User: The target is the molybdopterin synthase sulfur carrier subunit: MVEVRYFAGAADAAGTSAETLDATPDITVGELKALLSARHGARLAPVLDVAVFLVGDEMIRDDARTVGPRVDVLPPFAGG
The starting nanobody, numbered sequentially like the target, is: QVQLQESGGGLVQPGGSLRLSCAASGSDISIAYVGWYRQAPGKQREPVAISFSEDLLDYAEPVKGRFTISRDNAQNKVYLQMNSLKPEDTAVYYCWLLDEYSEILSWGQGTQVTVSS

Co-folded model of the target and the binder:
């Protein structure tokens, strides 16, 4: 099980502030993006391309990195 | 490198108010994400209020209308005004900062808030 929490515009795009996925915590960030895009469609997919992903205390930049049991999806930094 | 120092916690009766303060150094809060998380005994740390910018704020549902996050960019401080406090707000409150350039999530040491008759 993987818990996903959405903040600000990501929550608006997902239509919820949180959900739990029936997926192993061993999936990658790239696989998570694909699962969430398939579940939520065109409203969320482009948001995920630019979102900040937090797993525990780490910002995850590498789509090949595993997500673990809880992921926070934050809005993108303005400059970045 | 980023240092976060919380203050303002304490013991308060239900219905009371507290103002938490977080002094940041090593990062410019005006361009960082800043906020507050809390952890009650036996529970996981949960978000309370996050400021992504001065105008983009996110509050946890249990605290909406009672808590207000704010920034003082000139002093590099973040505040949490907590009104109408309830026993279920009892927790250690942690200041939180995410600096885009360092990509490091930083936490303060926490300040205890206890709401009890």

Expert: All structures and binding effects here are computed rather than measured.

User: Is F52L/L56Y expected to enhance or reduce affinity?

Expert: It is expected to reduce it sharply, with no reliable binding mode left. In the binder's CDR2, Phe52 lies against target Phe7, Ala8, Leu74 and Pro75, and Leu56 against Ala8 and Pro75. Either edit could spoil this nonpolar fit.

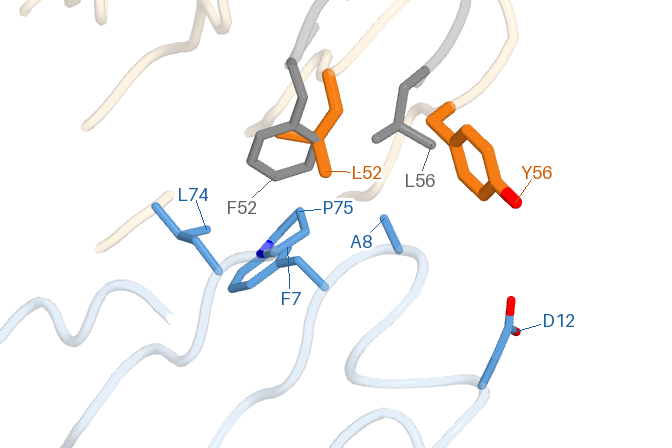
F52L/L56Y near target Phe7, Ala8, Leu74 and Pro75, with old side chains gray, new ones orange and target residues blue. In every panel, a dashed line is a polar contact in that particular model; the description keeps to bonds found in a majority of the models.

User: Would E100S make a stronger or weaker candidate?

Expert: Neither, by prediction. Serine touches target Phe77 as the CDR3 glutamate did, so the charge seems dispensable. The starting sequence remains the working design.

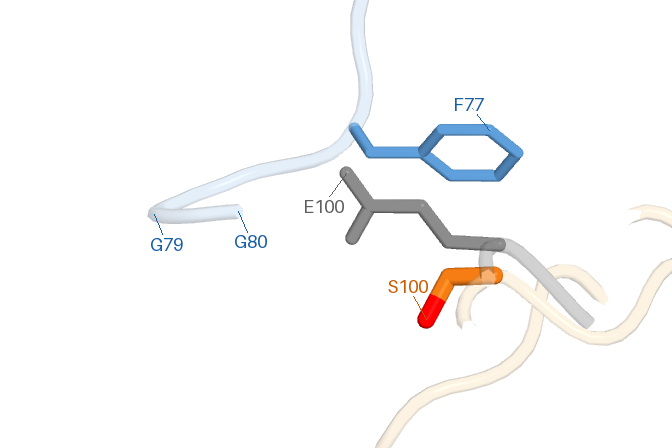
E100S near target Phe77, Gly79 and Gly80.

User: Suppose E103D/L105F were present. Would the binder be poorer?

Expert: Yes, much poorer in the model, which cannot place it confidently. In CDR3, Glu103 touches target Met59 and forms a salt bridge with Arg61, while Leu105 rests against target Asp57. Aspartate may fall short or phenylalanine may crowd the site.

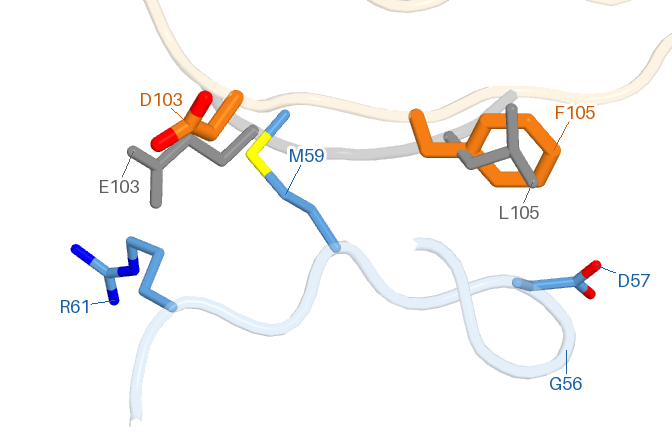
E103D/L105F laid onto the earlier pose, near target Asp57, Met59 and Arg61.

User: Should I worry about Y33W/F52L/D58E/E100P?

Expert: Yes, predicted binding collapses, leaving no dependable pose. The binder's CDR1 Tyr33 had contacted target Leu74 and Phe77 and hydrogen-bonded to the backbone from Pro75 to Phe77. Binder Asp58 had touched target Phe7 and bonded to Ala8's backbone. With binder Phe52 and Glu100 also replaced, no single edit can be blamed.

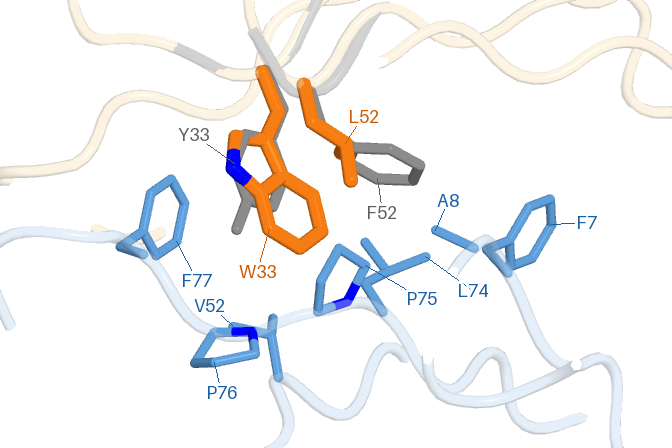
Y33W/F52L laid onto the earlier pose, near target Phe7, Leu74, Pro75 and Phe77.

User: Does I104T gain affinity?

Expert: Yes, predicted affinity improves, and this becomes the working design. CDR3 Ile104 had no steady contact, and threonine only grazes target Asp57, which hardly explains the gain. Neighboring binder Leu105 now makes a backbone hydrogen bond with Asp57, so the loop may sit better.

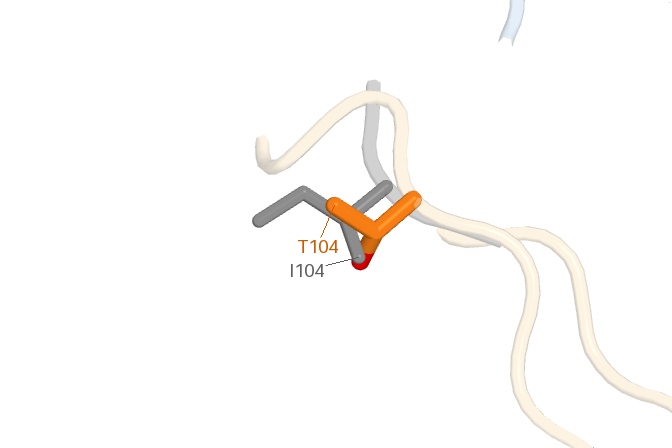
I104T, with no target residue close enough to draw.

User: Is F52W/E100V/E103Y/L105K tighter or looser than the working design?

Expert: Far looser, by prediction, with no credible pose. The edits enlarge binder Phe52 in its nonpolar site, remove the charge that paired with target Arg61, and alter the contacts with target Phe77 and Asp57. Their effects cannot be separated.

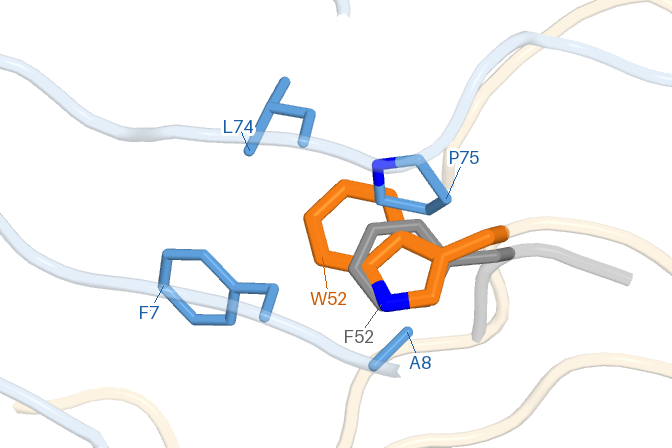
F52W near target Phe7, Ala8, Leu74 and Pro75.

User: Should D99L raise or lower affinity?

Expert: It should lower it greatly, and the modelled pose becomes unreliable. Binder Asp99 only brushes target Met59, so contacts don't explain this. Perhaps leucine disturbs the shape of CDR3.

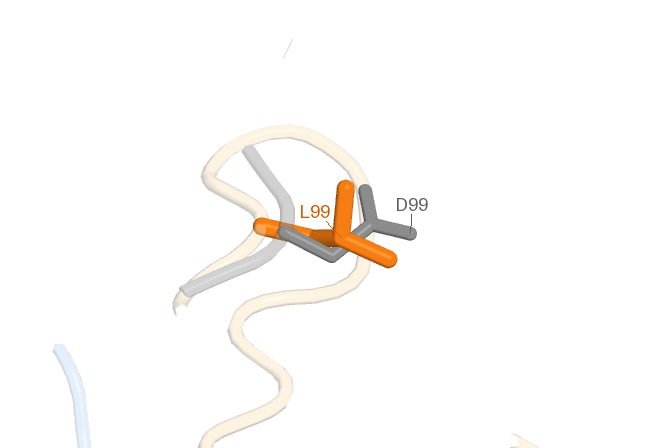
D99L laid onto the earlier pose, with no target residue close enough to draw.

User: Would Y33E be a stronger or weaker candidate?

Expert: Much weaker, the prediction says, with no settled binding mode. Glutamate removes the ring lying against target Leu74 and Phe77 and puts a charge into a nonpolar site, probably a costly exchange.

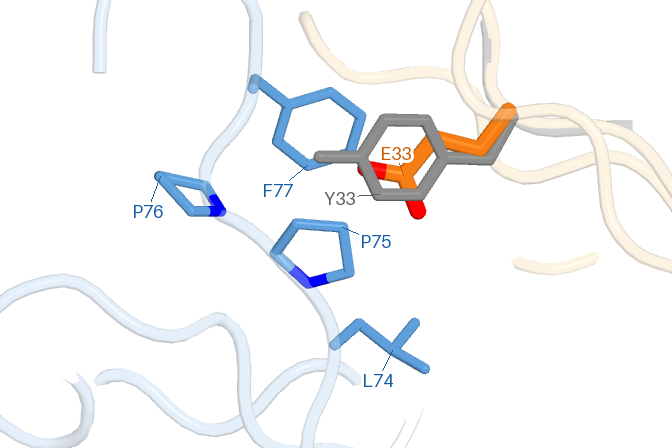
Y33E laid onto the earlier pose, near target Leu74, Pro75, Pro76 and Phe77.

User: With L105K alone, would binding be poorer?

Expert: No, it is predicted to be about as good. Lysine keeps leucine's contact and backbone bond with target Asp57 and reaches target Leu54, though binder Asp58 loses touch with target Phe7. No salt bridge appears, and the edit isn't kept.

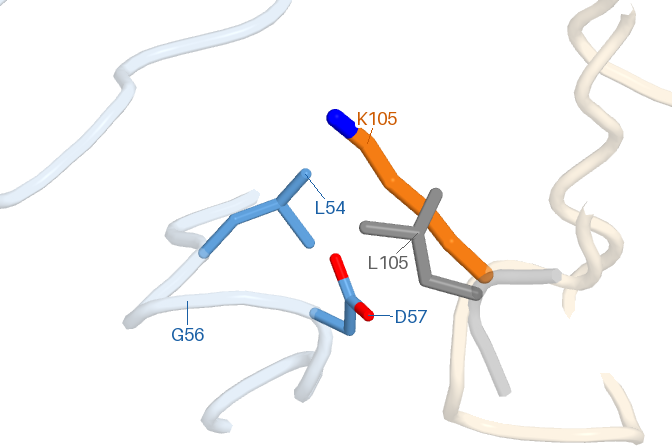
L105K near target Leu54, Gly56 and Asp57.

User: Is Y33G cause for concern?

Expert: Yes, binding is predicted to worsen severely, without a trustworthy pose. Glycine leaves no side chain to cover target Leu74 and Phe77. Since it adds no charge, losing tyrosine's side chain seems damaging in itself.

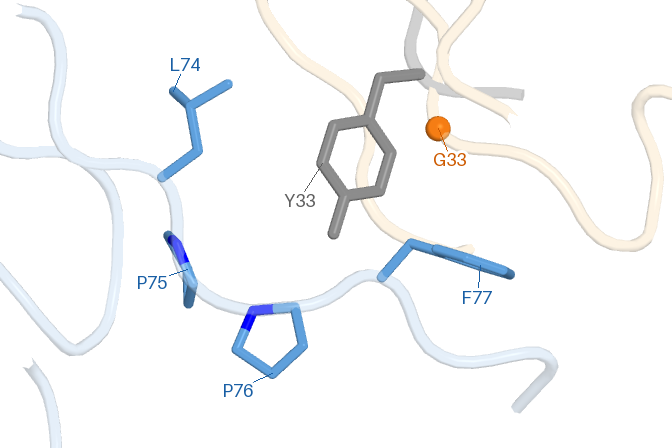
Y33G near target Leu74, Pro75, Pro76 and Phe77.

User: Is L56W a gain-of-affinity edit?

Expert: No, computed affinity falls steeply. Tryptophan still meets target Ala8 and Pro75, but binder Phe52 and Asp58 both lose contact with target Phe7. The larger ring may push CDR2 out of place.

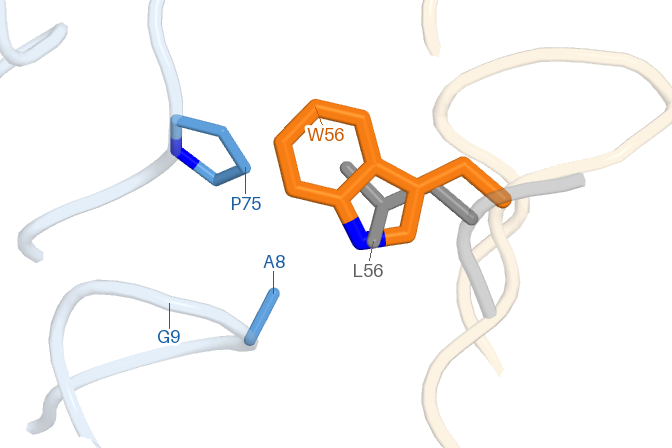
L56W near target Ala8, Gly9 and Pro75.

User: Is E100D tighter or looser?

Expert: Neither, as predicted affinity about matches the working design, which stays. Aspartate keeps the contact with target Phe77, so a shorter side chain again seems sufficient.

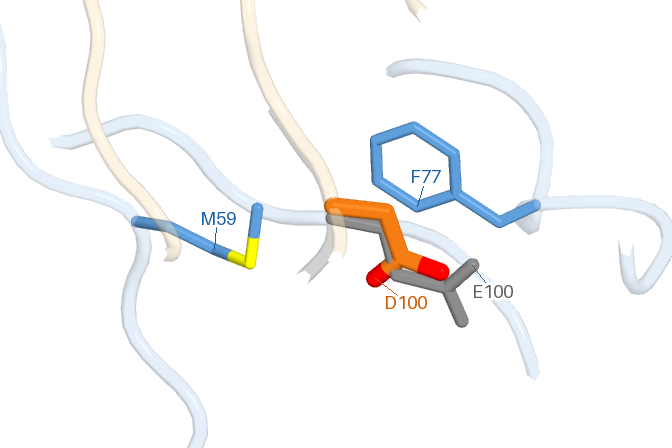
E100D near target Met59 and Phe77.

User: Is L56N/E100S expected to enhance or reduce affinity?

Expert: A large reduction is expected. Serine still touches target Phe77, but asparagine only skims Ala8 and Pro75. Binder Tyr37 and Trp96 gain contacts, while Leu98 loses target Leu54 and Leu105 loses its backbone bond. E100S was neutral earlier, so the likelier cause is replacing leucine's nonpolar surface with a polar amide.

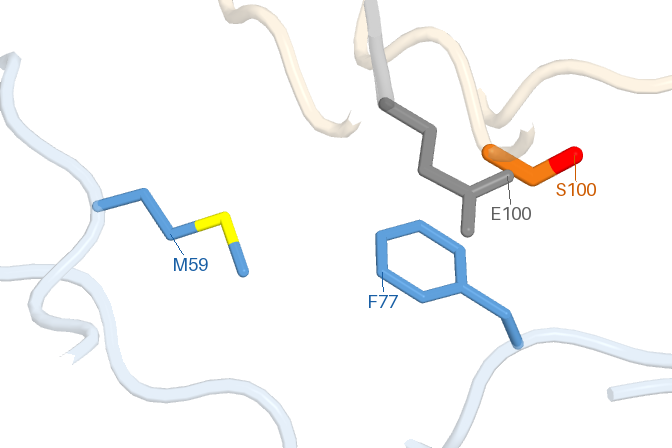
E100S near target Met59 and Phe77.

User: Would L105P be stronger or weaker?

Expert: Stronger, the model suggests, and it joins the working design. Proline still touches target Asp57, but the backbone bond goes, as does binder Trp107's hydrogen bond to Asp57. Binder Glu103 also nears the like-charged target Glu58. These contacts don't explain the gain, though proline may stiffen the loop helpfully.

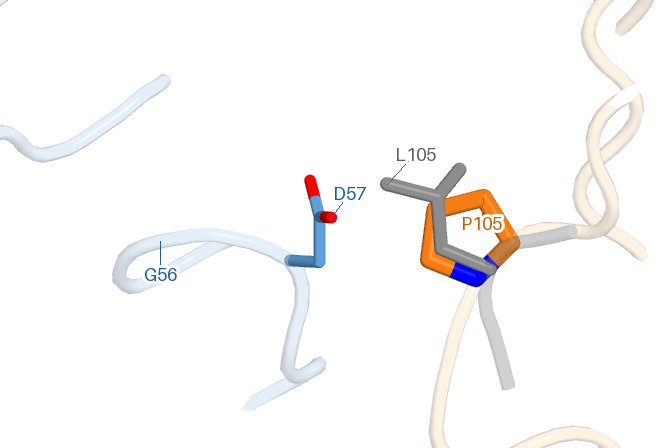
L105P near target Gly56 and Asp57.

User: Suppose E100S/P105S were added. Would the binder be poorer?

Expert: No, it is predicted to be better, and both edits are kept. Ser105 restores the backbone bond to target Asp57 and adds a side-chain hydrogen bond. Binder Trp107 bonds to Asp57 again, and Glu103 leaves target Glu58 and regains Met59. Ser100 keeps target Phe77 but loses Glu100's backbone bond to Arg61. Ser105 plausibly helps most, though it isn't tested alone.

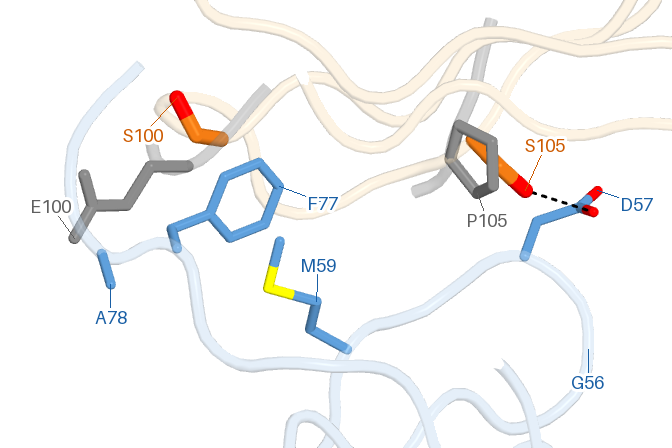
E100S/P105S near target Asp57, Met59 and Phe77.

User: Should I be uneasy about A32I/S105N?

Expert: Yes, modelled binding is far worse. In CDR1, isoleucine loses alanine's faint contact with target Phe77. Asparagine keeps the backbone bond with target Asp57 but lacks serine's side-chain bond. Either could be responsible.

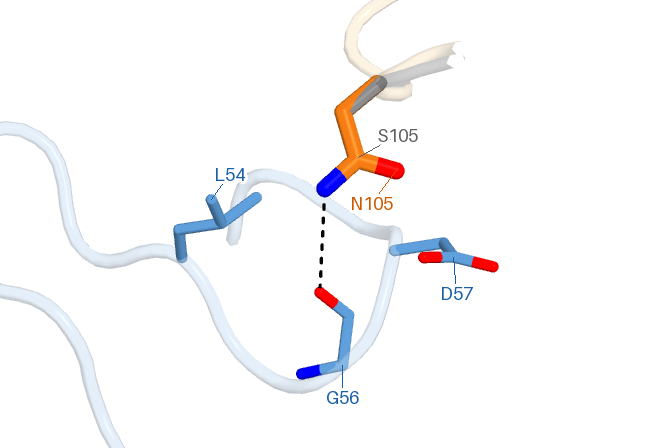
S105N near target Leu54, Gly56 and Asp57.

User: Does Y33F/E54V/D99S/Y101V gain affinity?

Expert: Yes, predicted affinity rises, and all four enter the working design. Phe33 keeps the ring against target Leu74 and Phe77 without tyrosine's hydrogen bonds, so the hydroxyl seems dispensable. Ser99 lightly touches target Met59 and Phe77, while binder positions 54 and 101 make no steady contact before or after. The gain can't be assigned to one edit.

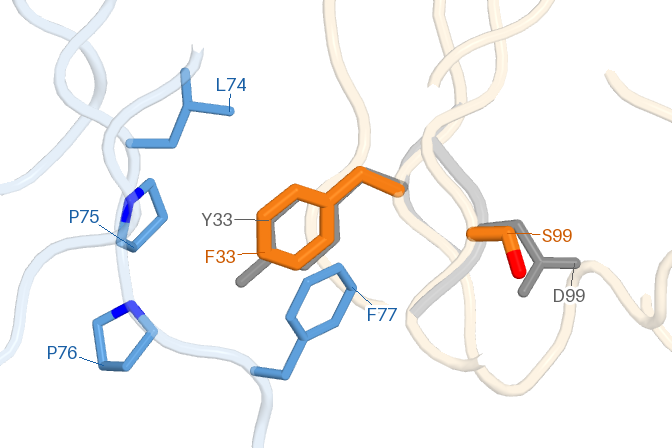
Y33F/D99S near target Leu74, Pro75, Pro76 and Phe77.

User: Is A32I/S105K tighter or looser?

Expert: Much looser, as computed. Ile32 now presses against target Phe77, and Lys105 reaches target Leu54 but loses serine's side-chain bond to Asp57. Binder Gln44 lets go of target Arg70, and binder Pro47 and Asp58 leave Phe7. Both A32I variants fare badly, but both also remove Ser105, so the cause stays open.

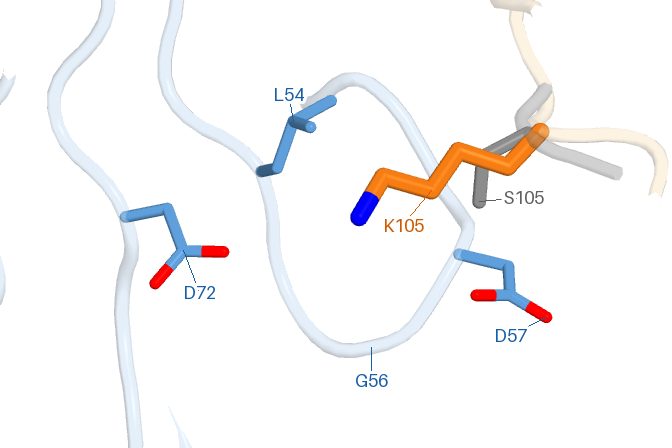
S105K near target Leu54, Gly56, Asp57 and Asp72.

User: Is I50R expected to enhance or reduce affinity?

Expert: It is expected to reduce it greatly. CDR2 Ile50 lay against target Phe7. Arginine instead forms a salt bridge with target Asp72 and bonds to Gly56's backbone, but sits near the positive Arg5. The pose shifts, separating binder Gln44, Pro47 and Phe52 from target Arg70, Phe7 and Ala8, respectively. The new contacts apparently cannot repay those losses.

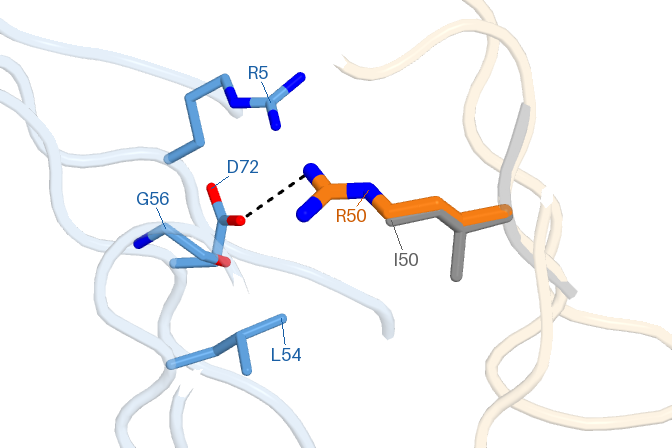
I50R with the old binder laid onto the new pose, near target Arg5, Leu54, Gly56 and Asp72.

User: Which design comes out best overall?

Expert: The one carrying Y33F/E54V/D99S/E100S/Y101V/I104T/L105S, predicted to bind far better than the start, with a confidently modelled interface: QVQLQESGGGLVQPGGSLRLSCAASGSDISIAFVGWYRQAPGKQREPVAISFSVDLLDYAEPVKGRFTISRDNAQNKVYLQMNSLKPEDTAVYYCWLLSSVSETSSWGQGTQVTVSS

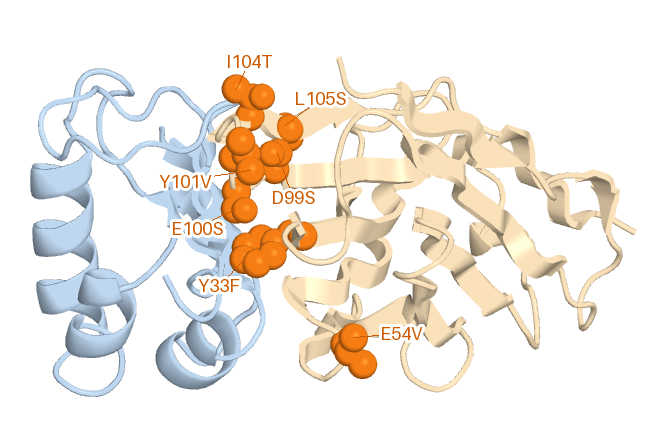
The final complex, with the target pale blue, the binder pale orange and changed side chains as orange spheres.

User: What does this target want from a binder?

Expert: The predictions favor nonpolar cover over target Phe7, Ala8, Leu74, Pro75 and Phe77. On the binder, that means an aromatic ring at 33, with Ile50, Phe52 and a medium-sized Leu56. Binder Pro47 and Asp58 add contact with Phe7, and Leu98 spans target Leu54, Met59 and Phe77.

Around that core, they favor binder Glu103 paired with target Arg61, Gln44 bonded to Arg70, and Ser105 and Trp107 bonded to Asp57. Threonine is preferred to isoleucine at binder 104, while 100 accepts serine or either acid.

They disfavor glycine or glutamate at binder 33, arginine at 50, tryptophan and probably asparagine at 56, and leucine at 99. Above all, every variant that changes binder Ile50, Phe52 or Leu56, or takes the ring from 33, is predicted to bind much worse.